# Designing a minibinder for holo-[acyl-carrier-protein] synthase

The target is bacterial holo-[acyl-carrier-protein] synthase.

Target sequence: MIIGLGIDLVEVPRIEKVLTKHQKRFLNRILTEKEKNAISRKRFIATYVAAYFATKEACSKALGTGLRGVSWKEMELLHEPSGKPFMRLHGRALERFKFLGGKRIHVSLSHERLYATAIVIIED

Starting minibinder: QRRRREEEEAERQYNLRLAIRLLLGPNPTEEDAEELKREFEEEGDEELVERMEEELERMRRRRRRQ

In silico complex, binder last:
Amino acid sequence: MIIGLGIDLVEVPRIEKVLTKHQKRFLNRILTEKEKNAISRKRFIATYVAAYFATKEACSKALGTGLRGVSWKEMELLHEPSGKPFMRLHGRALERFKFLGGKRIHVSLSHERLYATAIVIIED
Amino acid sequence: QRRRREEEEAERQYNLRLAIRLLLGPNPTEEDAEELKREFEEEGDEELVERMEEELERMRRRRRRQ
């Protein structure tokens, strides 16, 4: 049974603007080391950062209310060798997932030059 | 010209709110926000300090209303 659902849509140019002044600080606050390494050689990192942020926003919505002090890094977006995205939760995000009775978490995302979007589903 | 200036200010404010959300996380504590404000103060970023003060005030009002 679906016990959590979130969707988010992010404008890439807005992420690009935010990154302009304080890129390293933003990346360090949003992304784990694995996530940063995954985009380290990409050209237009704003599209990838937007995709990561949209995914973490969707995940936060799927986990629901009552989630305090959670870092964006606690919702880690990874990829299988096939390229299939999956989420790994840590810390308070993981605790909330378990509290809800979560057993499986699904993610799908898409991004282009202008937009990134993601959906996250939590099943028991 | 006036309309364009208003749209540019609205865009700037939106981007600033997005920046703060990215730095604080989805559901920050007051302690998280106070720590981030201190970082901006040390950097001399007056605009971000002002924005952080507004965010802290919103958090405190919400807590009082429960």
């Amino acid at each position: 049974m679906i016990i959590g659902l979130g969707i988010d849509l992010v404008e890439v140019p807005r992420i690009e603007k935010v990154l302009t002044k304080h890129q390293k600080r933003f990346l360090n606050r949003i992304l784990t080391e694995k996530e940063k390494n995954a985009i380290s050689r990409k050209r237009f990192i704003a599209t990838y950062v937007a995709a990561y942020f949209a995914t973490k926003e969707a995940c936060s919505k799927a986990l629901g209310t009552g989630l305090r002090g959670v870092s964006w890094k606690e919702m880690e977006l990874l990829h299988e060798p096939s390229g299939k995205p999956f989420m790994r939760l840590h810390g308070r995000a993981l605790e909330r997932f378990k509290f809800l009775g979560g057993k499986r978490i699904h993610v799908s995302l898409s991004h282009e030059r202008l937009y990134a979007t993601a959906i996250v589903i939590i099943e028991d | 010209q006036r309309r364009r200036r208003e749209e540019e200010e609205a865009e700037r404010q939106y981007n600033l709110r997005l920046a703060i959300r990215l730095l604080l996380g989805p559901n920050p504590t007051e302690e998280d926000a106070e720590e981030l404000k201190r970082e901006f103060e040390e950097e001399g970023d007056e605009e971000l300090v002002e924005r952080m003060e507004e965010e802290l005030e919103r958090m405190r009002r919400r807590r009082r209303r429960q």

Every structure and outcome here comes from computation, and none from a laboratory measurement.

## 1. R21T

Our first candidate, R21T, ranks far lower than the template, meaning the best design so far. In the binder's first helix, R21 forms a salt bridge with target E57 and lies against target W72. Threonine is short and uncharged, so it probably cannot do either job, and the model finds no reliable binding pose.

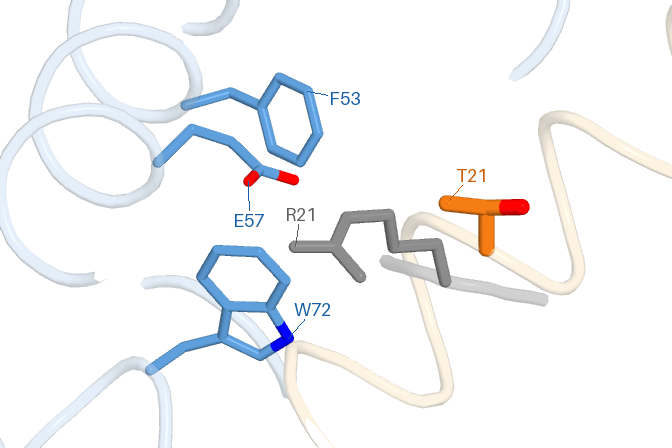
R21T beside target F53, E57 and W72, with the old side chain in gray, the new one in orange and target residues in blue. The close-ups each come from a single predicted structure, whose polar contacts are dashed; the text follows the consensus of the predictions, so the two can differ.

## 2. E30K/E39K

E30K/E39K is predicted to be very damaging. In the binder's second helix, E39 pairs with target R25 and R29, while E30 grazes target R68. Both mutations bring positive charge toward arginines, so repulsion may explain why the pose becomes uncertain, though we cannot separate their effects.

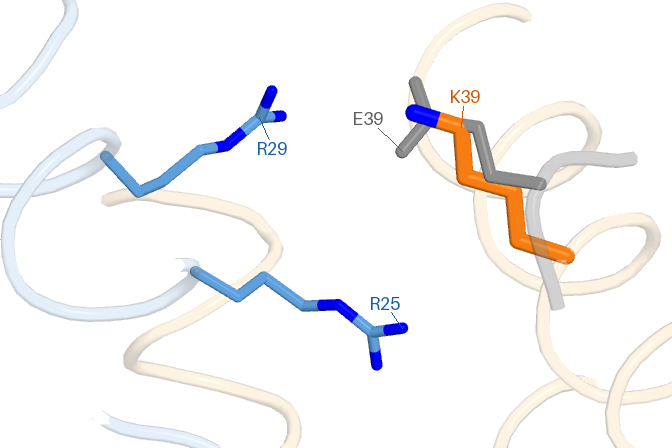
E39K with target R25 and R29.

## 3. E11Q/L18M/R21L/T29W

With E11Q/L18M/R21L/T29W, computed binding goes down sharply, leaving no dependable pose. In the template, E11 pairs with target R14, L18 rests on target R14, V18 and F53, and loop residue T29 skims target R68 and G69. Losing R21 was costly on its own and could suffice here, but the other mutations may contribute.

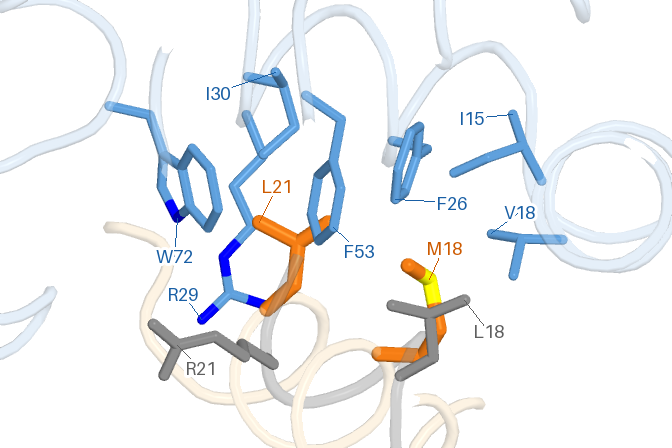
L18M and R21L among target residues including V18, F53 and W72.

## 4. N27H/L36D

N27H/L36D ranks much worse, and its placement is unclear. The backbone of binder loop residue N27 hydrogen-bonds to that of target G69, a bond histidine could also make in principle. Binder L36 only brushes target R29, so these contacts explain little. An aspartate there might instead unsettle the second helix.

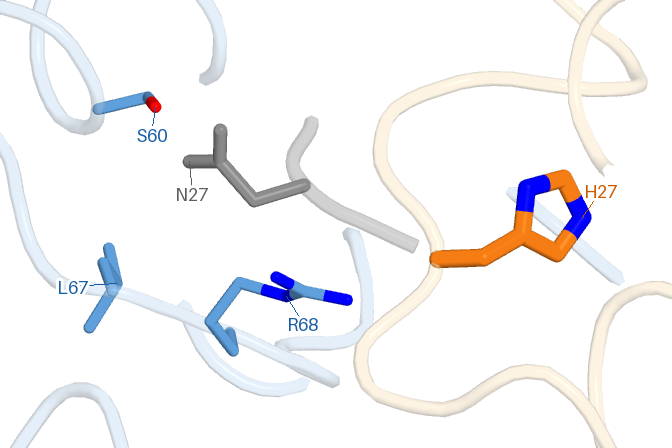
N27H laid onto the template's pose, near target S60, L67 and R68.

## 5. P26I

The single mutation P26I is predicted to bind far more weakly, with no convincing pose. P26 sits in the loop after the binder's first helix, against target V70 and W72. Isoleucine is also hydrophobic, so the likely loss is proline's compact ring and its hold on the loop's shape.

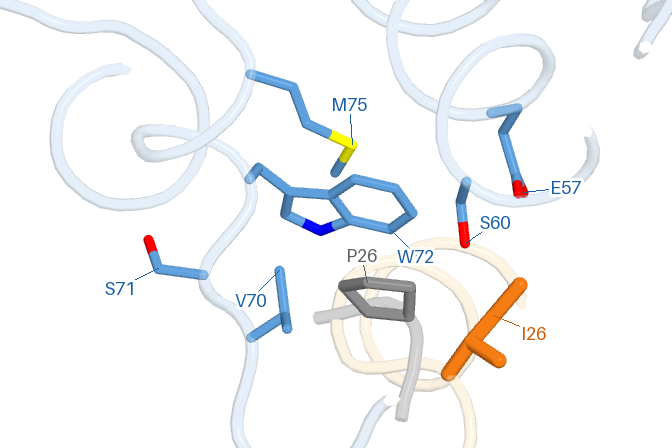
P26I overlaid on the template's pose, with target residues including V70 and W72.

## 6. A19F/L22N

A19F/L22N ranks far lower and cannot be placed with confidence. Binder A19 fits against target V18 and F26, while L22 nestles among target V18, F26, I30 and F53. A large ring at 19 may crowd the interface, and a polar amide at 22 is a poor match for such oily surroundings. Either could be responsible.

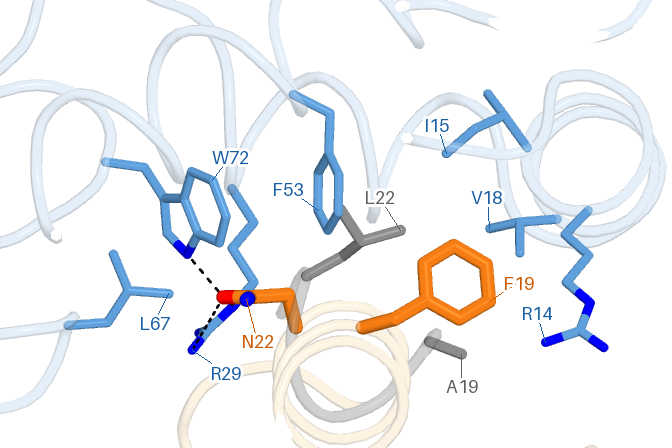
L22N and A19F near target residues including I15, V18, F53 and W72.

## 7. D45T

D45T is predicted to be highly damaging. This binder loop residue has only a glancing contact with target H22, which hardly explains why the pose becomes unreliable. Perhaps aspartate supports the turn after the second helix, or its charge suits the basic target surface nearby.

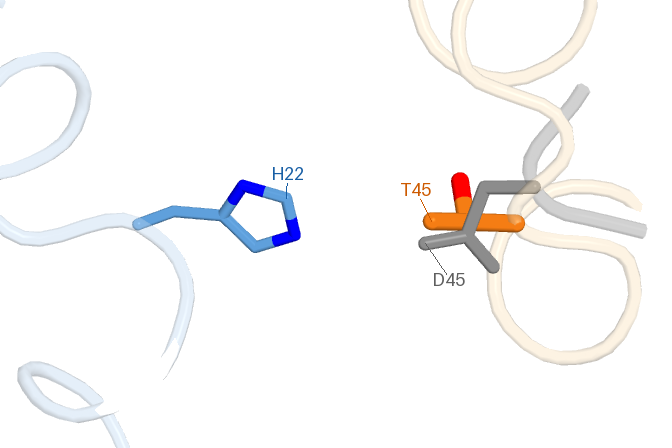
D45T placed on the template's pose beside target H22.

## 8. Y14V/A19E/L23M/E43P

Y14V/A19E/L23M/E43P is predicted to be tolerated, ranking about level with the template, which we keep. Binder V14 still leans on target R14, and M23 retains leucine's contacts with target R25, F26 and R29. E19 keeps alanine's packing and adds a salt bridge to target K21.

Meanwhile, P43 gives up the bridge to target R25, binder E39 loses its bridge to target R29, and binder N27 trades its bond to target G69 for bonds to G66 and V70. Gains and losses may simply cancel.

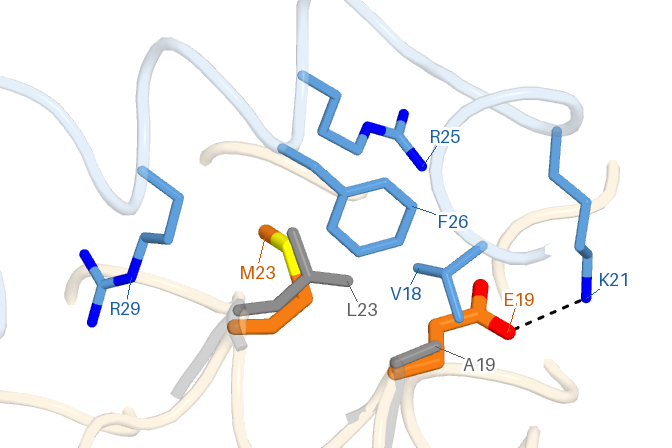
L23M and A19E with target V18, K21, R25, F26 and R29.

## 9. E11A/L22F/N27P/E30D

For E11A/L22F/N27P/E30D, computed binding drops steeply and no clear pose emerges. Alanine cannot keep the binder's salt bridge to target R14, and proline lacks the backbone NH that position 27 may need for bonding to target G69. F22 adds bulk at the hydrophobic patch, and D30 shortens a peripheral side chain. We cannot single out a cause.

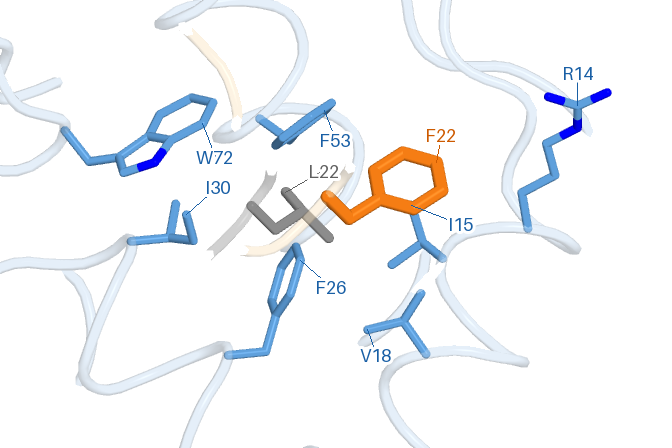
L22F among target residues including V18, F26, I30 and F53.

## 10. L22M

L22M is predicted to bind more tightly, and it becomes the template. Methionine keeps leucine's contacts with target V18, F26, I30 and F53, along with the backbone hydrogen bond to target W72, and it also reaches target I15. Its longer, flexible side chain seems to fill this patch more fully, even though binder P26 loses touch with target V70.

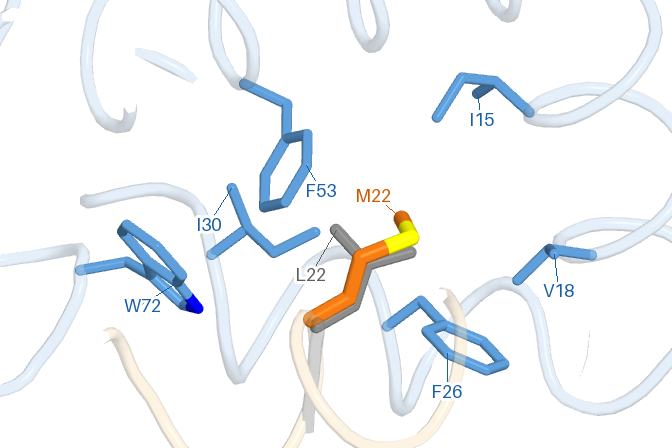
L22M with target I15, V18, F26, I30, F53 and W72.

## 11. E39D

E39D ranks about the same, so the template stays. The shorter acid still pairs with target R25, suggesting that charge matters more than length here. Elsewhere, binder T29 settles against target R68 and binder D45 pairs with target K21, with no clear net benefit.

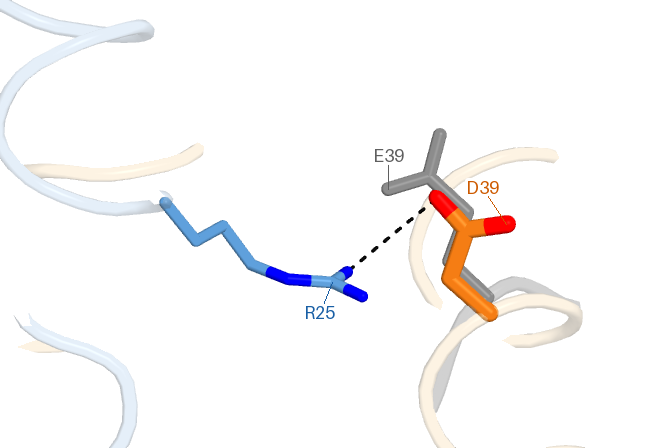
E39D beside target R25.

## 12. E11I/L18G/M22L/L23Y

E11I/L18G/M22L/L23Y ranks far worse and has no trustworthy pose. It removes the binder acid facing target R14, undoes the favorable methionine, and puts a bulky ring where L23 meets target R25, F26 and R29. Glycine at 18 leaves no side chain to cover target V18 and F53, and may loosen the helix. The damage could well be shared.

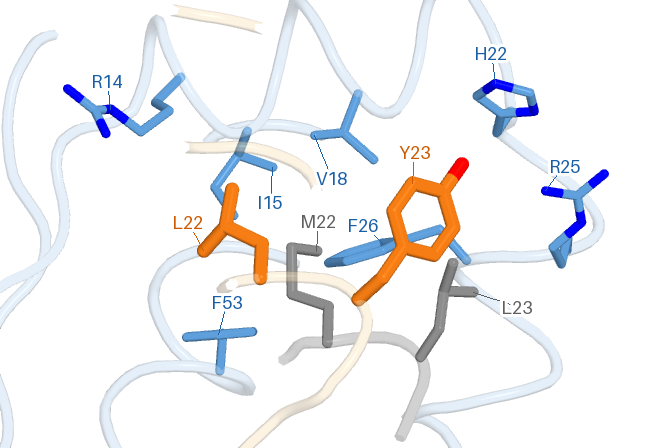
M22L and L23Y near target residues including V18, R25, F26 and F53.

## 13. A19W/E39M/F40V/E43I

A19W/E39M/F40V/E43I is predicted to bind much more weakly, with its position unresolved. In the template, E39 and E43 form salt bridges with target R25, and F40 lies against that same arginine. This candidate strips away both charges and the ring. Tryptophan may also be too large for the space by target V18 and F26.

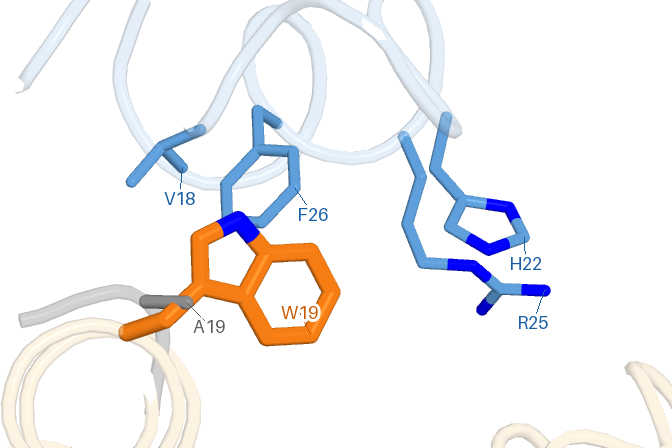
A19W superimposed on the template's pose, with target V18, H22, R25 and F26.

## 14. E11D/L18G/D32N/E43L

Computed binding falls a long way with E11D/L18G/D32N/E43L, and the pose is again uncertain. The binder's acid facing target R14 is shortened, while those near target G69 and R25 are removed. L18G now appears in a second heavily penalized candidate, which suggests that leucine's packing matters, although the mutation is never tested alone.

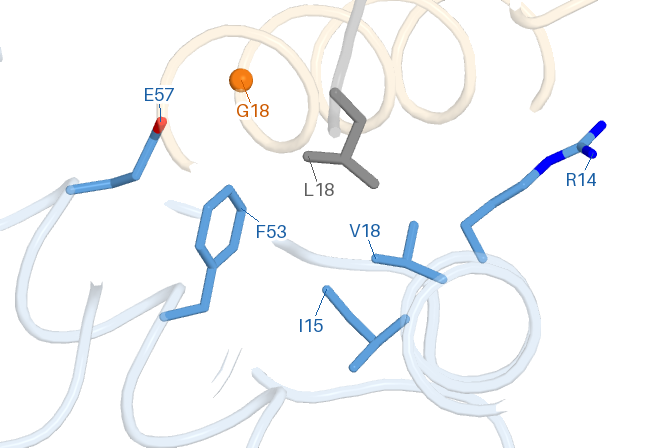
L18G with target R14, I15, V18, F53 and E57.

## 15. M22F/N27F/D32Q/E43K

M22F/N27F/D32Q/E43K ranks lower, though it keeps a defined pose. Binder F22 touches the same residues as methionine, so a ring can fit there. F27 keeps the backbone bond to target G69 and extends its packing to target S60 and V70, while Q32 still only grazes G69.

K43, however, replaces a salt bridge with a positive charge beside target R25, and binder D45 loses its hydrogen bond to target H22. That repulsion is a plausible cause, and the added packing evidently does not bring a net gain.

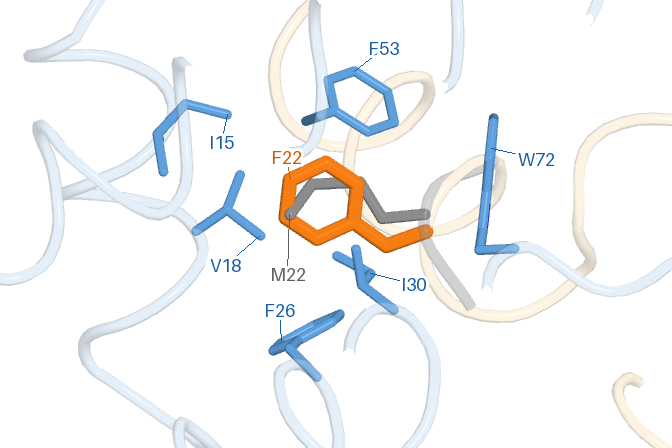
M22F among target I15, V18, F26, I30, F53 and W72.

## 16. M22L/E43Q

M22L/E43Q is predicted to bind more weakly. Back at leucine, binder position 22 no longer reaches target I15, and Q43 offers target R25 a hydrogen bond in place of a salt bridge. Candidate 10 already favors methionine over leucine, so the reversal probably explains at least part of the drop.

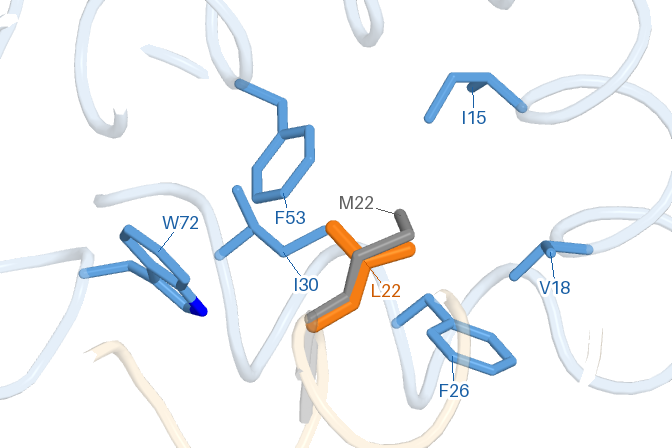
M22L with target residues including I15, V18, F26 and F53.

## 17. Y14R/N15V

Y14R/N15V is predicted to be advantageous, and we carry both mutations forward in a new template. Binder position 15 exchanges a hydrogen bond to target R14 for packing against target R14, K17 and V18. Binder R14, like the tyrosine before it, lies against target R14, despite their matching charges.

Nearby, binder L18 reaches target I15, and binder E11 gains a salt bridge to target K17 while also approaching the like-charged target E11. A closer fit of the first helix may outweigh the repulsions, but neither mutation can take the credit alone.

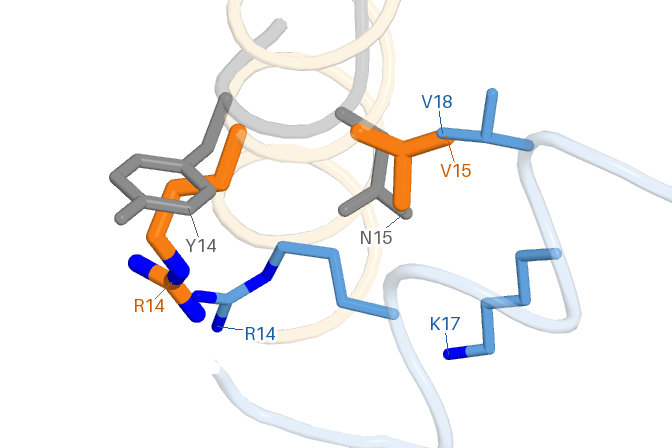
N15V and Y14R beside target R14, K17 and V18.

## 18. R5T

R5T is predicted to be neutral, and the template is unchanged. Near the binder's N-terminus, neither arginine nor threonine makes lasting contact with the target, which fits the lack of effect.

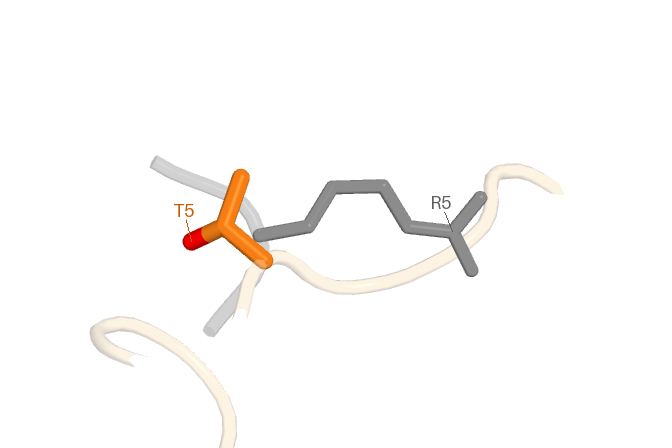
R5T, with no target residue close enough to be drawn.

## 19. E6P/I20V/D32Q/R62E

E6P/I20V/D32Q/R62E ranks higher and becomes the template. Where D32 only skimmed target G69, the longer Q32 rests against it and hydrogen-bonds to its backbone. Binder E39, meanwhile, loses its bridge to target R25, and binder P26 its contact with target V70.

Positions 6 and 20 in the first helix and 62 in the third have no stable target contacts before or after, though they could influence the fold. The new bond is an appealing explanation, but D32Q did not form it in candidate 15 and is never tested alone.

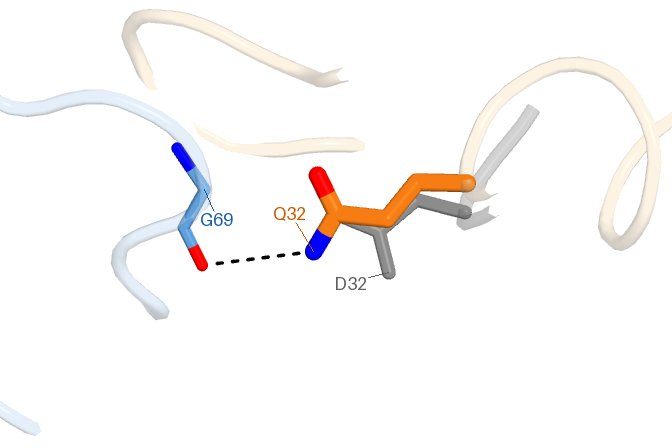
D32Q beside target G69.

## What this target wants from a binder

The best design overall is candidate 19, which carries E6P/Y14R/N15V/I20V/L22M/D32Q/R62E. It ranks far better than the starting design, and its interface is modelled with confidence.

Final sequence: QRRRRPEEEAERQRVLRLAVRMLLGPNPTEEQAEELKREFEEEGDEELVERMEEELERMRRERRRQ

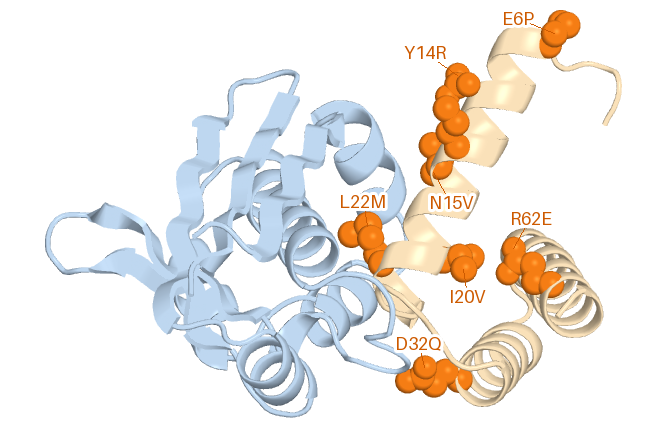
The whole final complex, with the target in pale blue, the binder in pale orange and side chains that differ from the start as orange spheres.

The predictions favor a first helix that presents hydrophobic side chains, at binder positions 18, 19, 22 and 23, to the patch around target I15, V18, F26, I30 and F53. Methionine beats leucine at 22, while leucine at 18 and 23 and alanine at 19 are retained. Arginine at 14 and valine at 15 help as a pair.

Beside that patch, the predictions favor keeping binder R21 against target E57 and W72, and P26 against target S60 and W72. The backbone of binder N27 and the amide of Q32 engage target G69.

Around the rim, acids suit the target's basic residues. Binder E11 meets target R14 and K17, E39 meets target R29, E43 meets target R25, and D45 meets target K21 and H22. Individual bridges can be traded, but D45 is sensitive to replacement.

The clearest things to avoid are R21T, P26I and D45T, each predicted to be very damaging alone. Combined mutations also caution, less conclusively, against glycine at 18, large rings at 19, a polar side chain at 22, and lysines facing the target's arginines.